User: The target is an SCP2 domain-containing protein from a Thermoplasmata archaeon: MTVEEELALLVDRFNRRAETNPAVSDELSDLERTIRLRLTDEGTYAVDLRGGRLGGLRTSATGPADITITTDVATFHGLVRKDLGPMKAIFSQKLKIEGSLDDKLLFRRLL

The starting design is a nanobody: EVQLVESGGGVVQPGGSLRLSCVASRITYGLDFMAWYRQTPGNQRDWLATINADDSTDYADSVKGRFTVSRDNAKNTVYLQMNSLRPEDTALYYCRDAFIDYWGQGTLVTVSS

Folding the sequences together gives this model.
């Protein structure tokens, strides 16, 4: 699968979880955030959190973002397939999350 | 205003056991992604163990089978059970949230005969 296809898969996974767990989507319903995914060996993508859902997936995302996730393609594949835990990726410096403290805590709820 | 306080360290003989505690205060977001590290003088902090939101765990090879991480959310506490301790386990031990760049004072473990 391409990175774009895998990112779309993650977006769909989250949105299905939000549909089956209204408490999750209600908690996030008033928030609007842009989440950027930066792949050091490919390119940059973004999605938006709005109305308790993820959407607006786009490539070549150069605009501002509230949360920036930096990793490489191999690590991203591992995270999508659940072969690599996000904590292990962060600890081994294969995954970096940047943003305000509040926005980083918000992002951990999307995992 | 987040605080993580490590305790339970001490002096123990090789082969002994200790249980470390990490008490979180003023944390409103839970203990979903917590890890233990250790540090010897002049070296970087080494990752040891992770506990995730679903209770799954990961361990560094150097401690796998000897150390066990666990969590008690009612007490806002993460534990590190350390068995079969060796002199090379002597270090200052820290807990950490994966997303927060905060280091407490740590708790000292000394393993010596």
């Amino acid at each position: 699968m391409t990175v774009e296809e895998e990112l779309a898969l993650l977006v769909d996974r989250f949105n299905r979880r939000a549909e089956t767990n209204p408490a999750v989507s209600d908690e996030l319903s008033d928030l609007e955030r842009t989440i950027r995914l930066r792949l050091t060996d490919e390119g940059t993508y973004a999605v938006d959190l709005r109305g308790g859902r993820l959407g607006g997936l786009r490539t070549s995302a150069t605009g501002p973002a509230d949360i920036t996730i930096t990793t490489d393609v191999a690590t991203f594949h591992g995270l999508v397939r659940k072969d690599l835990g996000p904590m292990k990726a962060i600890f081994s410096q294969k995954l970096k999350i940047e943003g305000s403290l509040d926005d980083k805590l918000l992002f951990r709820r999307l995992l | 205003e987040v605080q993580l306080v490590e305790s339970g360290g001490g002096v123990v003989q090789p082969g002994g056991s200790l249980r470390l505690s990490c008490v979180a205060s003023r944390i409103t977001y839970g203990l979903d992604f917590m890890a233990w590290y250790r540090q010897t003088p002049g070296n970087q902090r080494d990752w040891l163990a992770t506990i995730n939101a679903d209770d799954s765990t990961d361990y560094a090879d150097s401690v796998k089978g000897r150390f066990t991480v666990s969590r008690d959310n009612a007490k806002n506490t993460v534990y590190l059970q350390m068995n079969s301790l060796r002199p090379e386990d002597t270090a200052l031990y820290y807990c950490r949230d994966a997303f927060i760049d905060y280091w407490g004072q740590g708790t000292l473990v000394t393993v010596s005969s």

How does it sit?

Reply: It has no reliable pose on the target. All structures and binding effects here come from computation, not measurement. Numbering is sequential along each chain, not an antibody scheme.

User: What do F33Y in CDR1 and T50N in CDR2 do?

Reply: Together they are predicted to strengthen binding, and this becomes the working design. A pose emerges: Tyr33 lies against target Pro86, Met87 and Arg108, and Asn50 against target Met87 and Phe91. Both substitutions add polar groups, but neither can be credited alone.

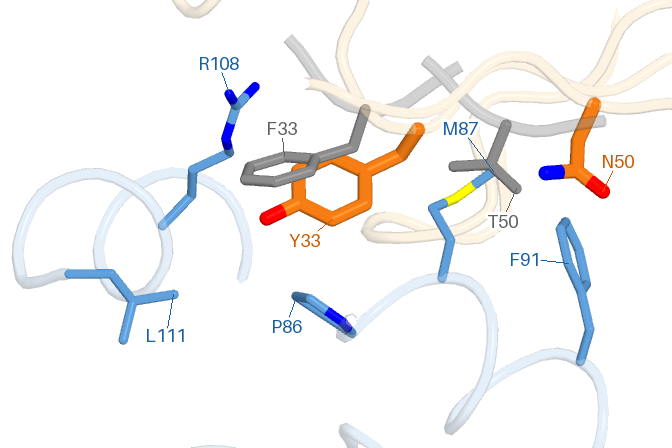
F33Y and T50N near target Pro86, Met87, Phe91 and Arg108, with old side chains gray, new ones orange and target residues blue. Only one of the repeated predictions is pictured each time, with dashes for its possible hydrogen bonds; a bond that most other predictions lack is treated as absent in the text.

User: And I51F with F99T, in CDR3?

Reply: That is a predicted gain, and both are kept. Phe99 was nestled among target Ile97, Phe107, Arg108 and Leu111; the smaller Thr99 meets only Arg108, adding a hydrogen bond. Position 51 stays peripheral. The nanobody shifts, and its Tyr37 and Arg45 hydrogen-bond to target Phe91 and Gln93, perhaps offsetting the lost packing.

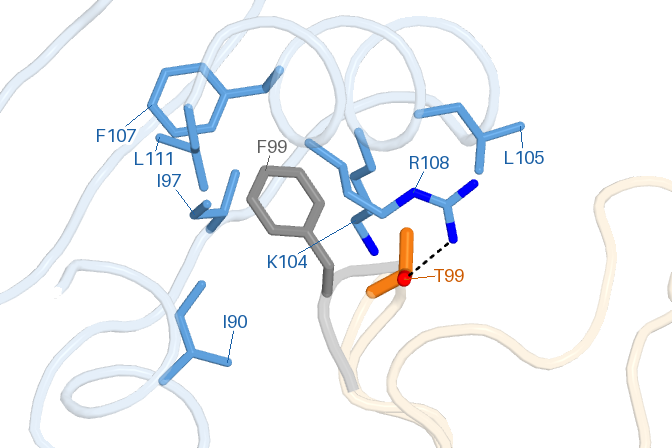
F99T beside target Ile97, Phe107, Arg108 and Leu111.

User: What about Y29F, N50T, N52L and T99F?

Reply: This variant underperforms badly in silico and is dropped. Phe99 regains its hydrophobic neighbors, Phe29 adds target Arg108 to its Leu105 contact, and binder Asp97 forms a salt bridge with Arg108. Thr50 still meets target Phe91, while Leu52 is marginal. The pose moves and the Tyr37 and Arg45 bonds disappear, though the contacts don't fully explain the loss.

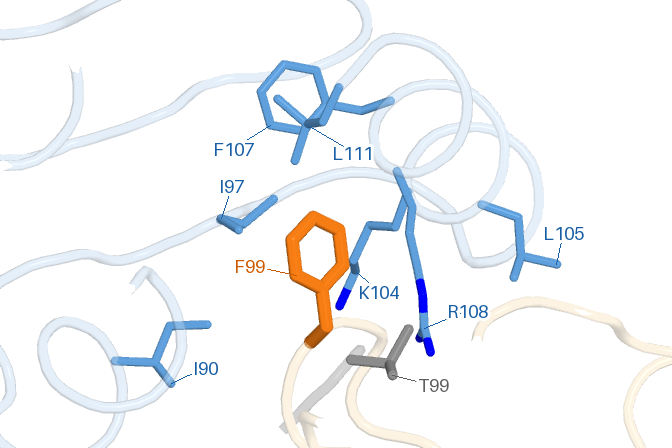
T99F among target Ile97, Phe107, Arg108 and Leu111.

User: How about Y29V and N50V?

Reply: They are predicted to diminish binding sharply, so the working design stands. Tyr29 rested on target Leu105 and Asn50 on target Phe91; with two short, branched valines, no dependable pose remains. Either could be responsible.

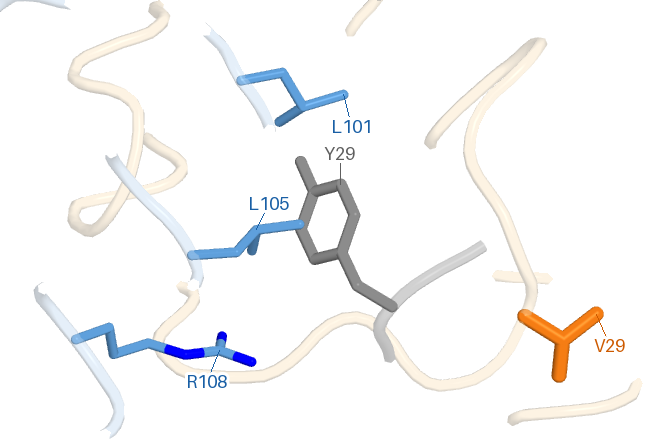
Y29V laid onto the earlier design's pose, near target Leu101, Leu105 and Arg108.

User: And Y29D, N52S, A53D and T99F?

Reply: These are predicted to boost binding, and all four carry forward. Asp29 leaves target Leu105 to graze Arg108, Ser52 stays marginal, and Asp53 reaches target Pro86, where alanine had no lasting contact. As the pose shifts, Phe99 returns to its hydrophobic patch and binder Asp97 pairs with target Arg108. Both also happened in the earlier T99F variant, so the accompanying substitutions probably make the difference.

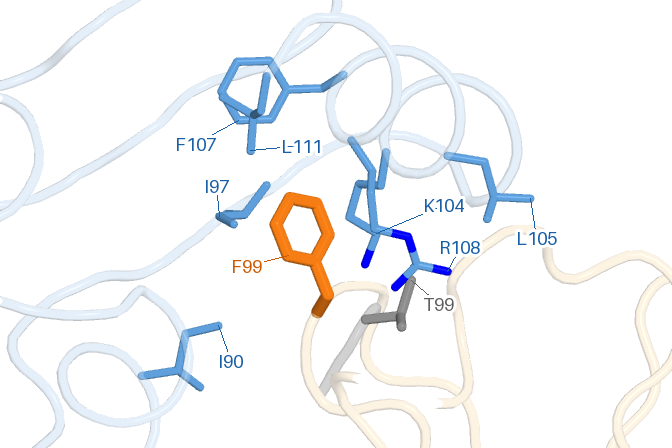
T99F with target Ile97, Phe107, Arg108 and Leu111 around it.

User: What happens with T28S, G30N, D97E and Y102R?

Reply: A large predicted loss, and none is kept. The longer Glu97 loses the salt bridge to target Arg108 despite keeping the charge, which suggests that reach matters. Arg102 gives up the tyrosine's packing on target Leu101, and Ser28 loses a faint contact. Asn30 hydrogen-bonds to Arg108, apparently without compensating.

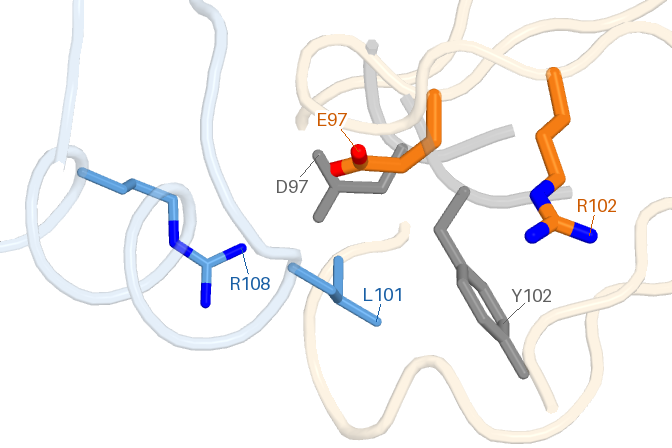
D97E and Y102R with target Leu101 and Arg108.

User: What of I27A, F51D and D97A?

Reply: The set is predicted to weaken binding greatly and is discarded. Ala97 cannot form the salt bridge, Ala27 no longer brushes target Arg108, and Asp51 puts a charge near the hydrophobic target residues Met87 and Phe91. In the shifted pose, binder Asp32 pairs with Arg108 instead, but Tyr33 loses that arginine and Phe99 loses target Phe107.

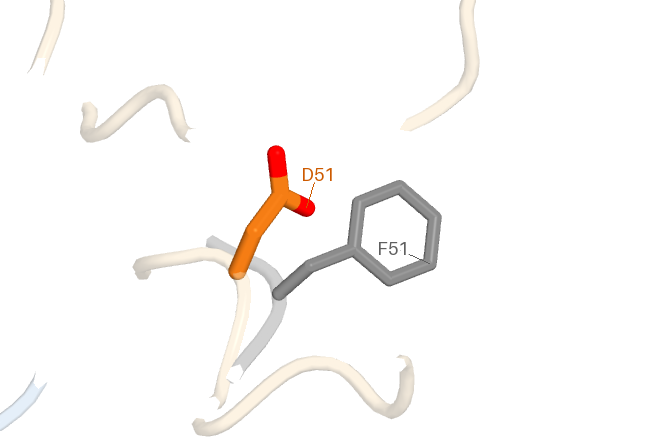
F51D, with no target residue close enough to be drawn.

User: And Y33Q with F99Y?

Reply: This pair underperforms in silico, so the working design is unchanged. Gln33 keeps target Met87 and hydrogen-bonds to Arg108 but lets go of Pro86. Tyr99 bonds to the target backbone at Lys104 and Arg108, yet leaves Phe107 and Leu111. The salt bridge from binder Asp97 also goes. The new hydrogen bonds seem a poor trade.

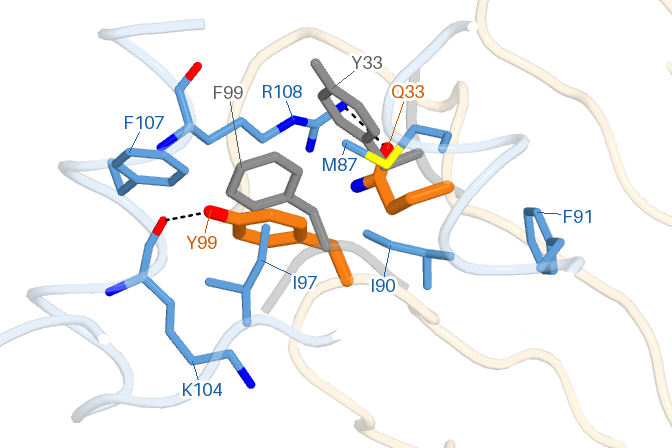
F99Y and Y33Q near target Met87, Ile97, Lys104, Phe107 and Arg108.

User: What do I27L, G30S and D58N do?

Reply: They are predicted to strengthen binding and join the working design. Leu27 skims target Leu105 as well as Arg108, Ser30 comes just within reach of Arg108, and position 58 remains out of contact. Elsewhere, binder Asp32 replaces Asn50 against target Met87, and Phe99 adds target Ile90. The benefit may be indirect, through how the loops settle.

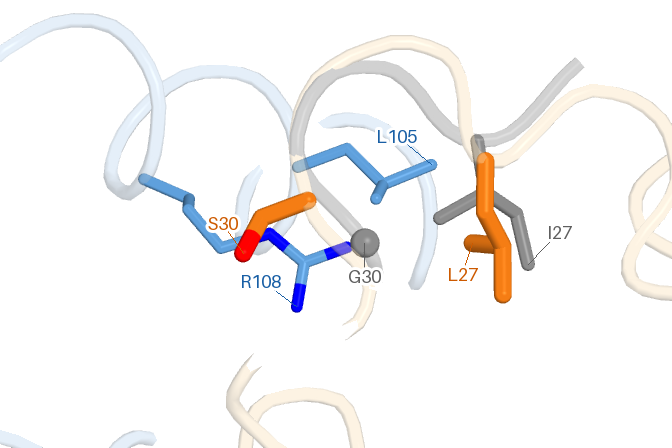
I27L and G30S near target Leu105 and Arg108.

User: How do N50W and F99Q fare?

Reply: They bring a steep predicted loss and are set aside. No trustworthy pose survives. Tryptophan may be too bulky where Asn50 met target Phe91, and polar glutamine may poorly replace the ring that lay among target Ile90, Ile97, Phe107 and Leu111.

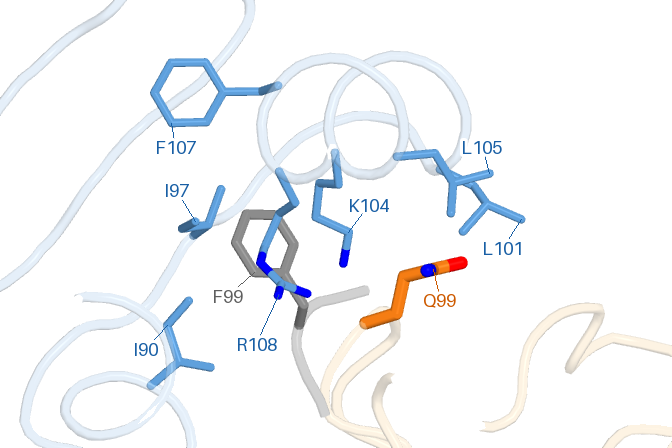
F99Q near target Ile90, Ile97, Phe107 and Arg108.

User: And Y33H, F51K and F99V?

Reply: This variant falls far behind in silico and is not kept. His33 hydrogen-bonds to target Arg108 but loses Ile90, and Lys51 has no lasting contact. Val99 touches target Met87, Arg108 and Leu111 but misses Ile90, Ile97 and Phe107. Binder Val2 and Tyr102 both leave target Leu101, so thinner hydrophobic packing is a plausible cause.

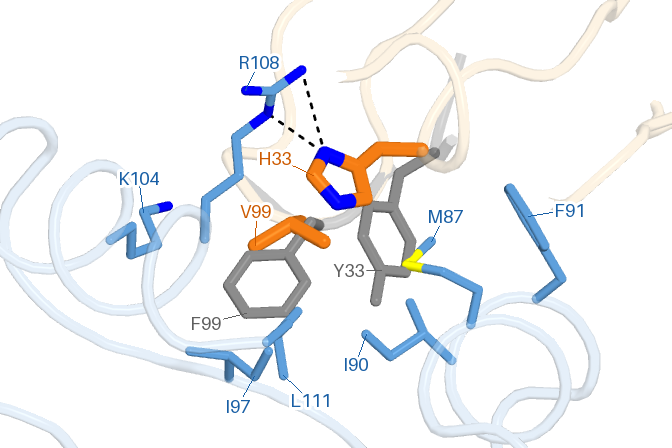
F99V and Y33H near target Met87, Ile90, Ile97, Arg108 and Leu111.

User: What about Y33F, F51L and I100P?

Reply: They are predicted to diminish binding markedly, and the working design stays. Phe33 loses target Ile90, while Leu51 remains peripheral. Pro100 keeps the backbone hydrogen bond to target Lys104 and still meets Leu101, but no longer covers Leu105. The pose moves, and binder Asp53 loses the hydrogen bond it makes to target Met87's backbone in the working design.

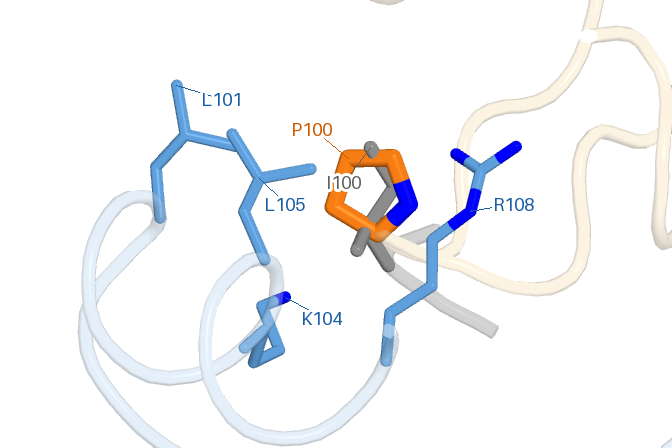
I100P beside target Leu101, Lys104, Leu105 and Arg108.

User: And Y33F, N50T, F51I and D53F?

Reply: Another large predicted loss, with no reliable pose, so these are dropped. Asp53 was lying against target Gly85 and Met87 and hydrogen-bonding to the backbone of Met87 and Lys88. A phenylalanine side chain cannot make such bonds, though the other substitutions may contribute too.

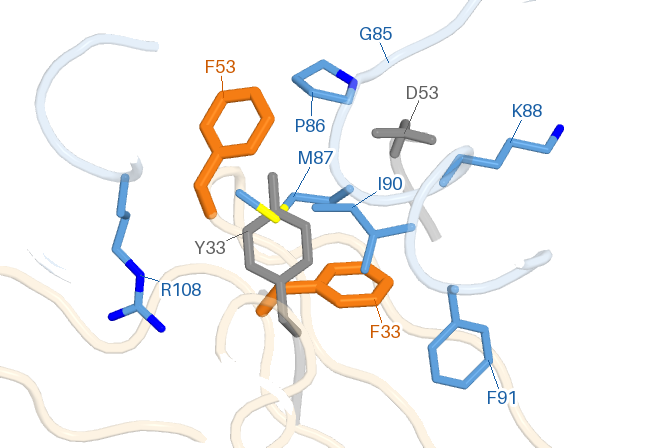
Y33F and D53F near target Gly85, Met87, Lys88, Ile90 and Arg108.

User: What comes of D97N and I100F?

Reply: The pair is predicted to weaken binding severely and is not adopted. Asn97 resembles aspartate but lacks its charge, and the salt bridge to target Arg108 vanishes. Phe100 keeps target Leu101, Leu105 and the backbone bond to Lys104, but stops packing against that lysine. The pose shifts, pulling binder Tyr33 off target Ile90.

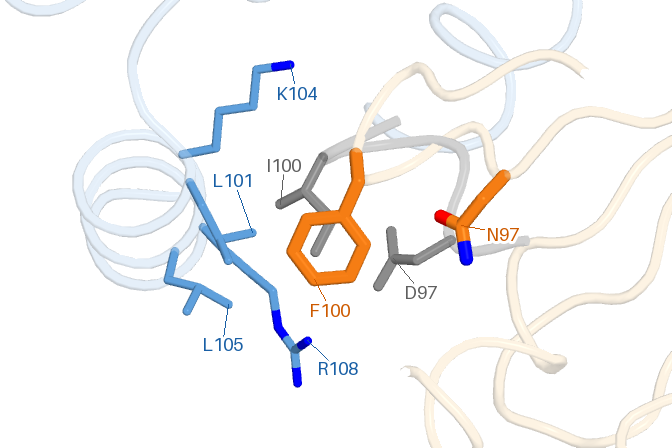
I100F and D97N with target Leu101, Lys104, Leu105 and Arg108.

User: How about just Y33F and F51I?

Reply: This underperforms heavily in silico and is left behind. Phe33 trades target Arg108 for Pro86, and Ile51 only grazes target Met87. Binder Asp53 loses both its hydrogen bonds to the target backbone, suggesting that modest changes here can unseat a neighboring anchor.

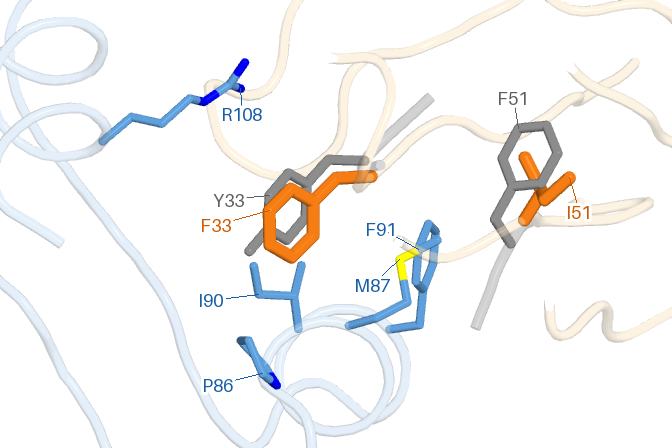
Y33F and F51I near target Pro86, Met87, Ile90, Phe91 and Arg108.

User: And Y33F with N50T?

Reply: Undoing these two early substitutions is predicted to diminish binding greatly, so Tyr33 and Asn50 stay. Phe33 trades target Ile90 for Pro86, Thr50 only brushes target Met87 and Phe91, and binder Asp32 leaves Met87. The tyrosine hydroxyl may help position its ring, but Y33F never appears alone, so that remains an inference.

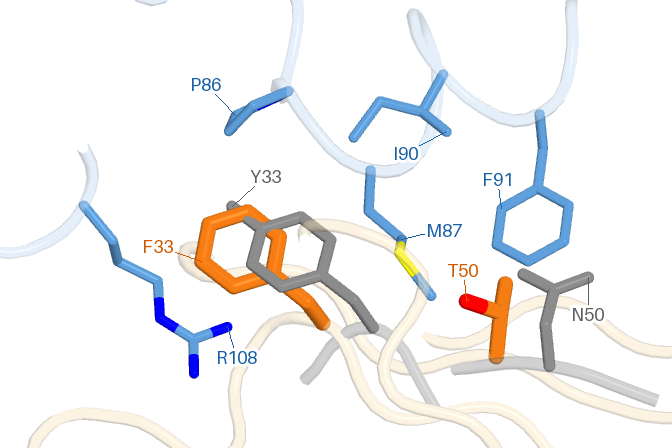
Y33F and N50T beside target Pro86, Met87, Ile90, Phe91 and Arg108.

User: Which design is best overall?

Reply: The one carrying I27L, Y29D, G30S, F33Y, T50N, I51F, N52S, A53D and D58N, with Phe99 restored. It far outperforms the start in silico and has a confidently modelled interface.

Its sequence is: EVQLVESGGGVVQPGGSLRLSCVASRLTDSLDYMAWYRQTPGNQRDWLANFSDDDSTNYADSVKGRFTVSRDNAKNTVYLQMNSLRPEDTALYYCRDAFIDYWGQGTLVTVSS

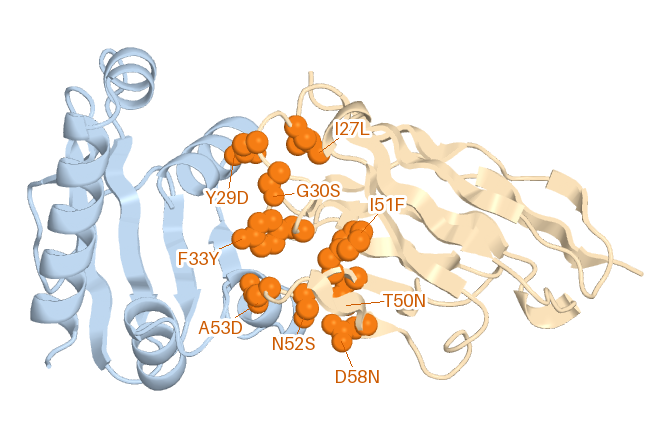
The final complex, with the target pale blue, the binder pale orange and side chains that differ from the start as orange spheres.

User: What does this target want from a binder?

Reply: The predictions favor hydrophobic packing on a largely helical surface, with a few well-placed polar anchors. In CDR3, binder Phe99 covers target Ile90, Ile97, Phe107, Arg108 and Leu111, although threonine served in an earlier pose. Binder Ile100 lies on target Leu101, Lys104 and Leu105, with binder Val2 and Tyr102 also covering Leu101.

Around target Met87 and Phe91, they favor tyrosine at binder position 33 and asparagine at 50, supported by binder Asp32 on Met87 and the small Ala35 and Ala98 on Phe91. Two binder aspartates supply anchors: Asp97 pairs with target Arg108, and Asp53 bonds to the target backbone at Met87 and Lys88.

The substitutions come in groups, so individual effects are uncertain. Still, the predictions argue against lengthening or neutralizing binder Asp97, replacing Tyr33, Asn50, Asp53 or Ile100, putting a charge at 51, or giving up Phe99's packing in the final pose. An extra hydrogen bond to target Arg108 does not by itself make a better design.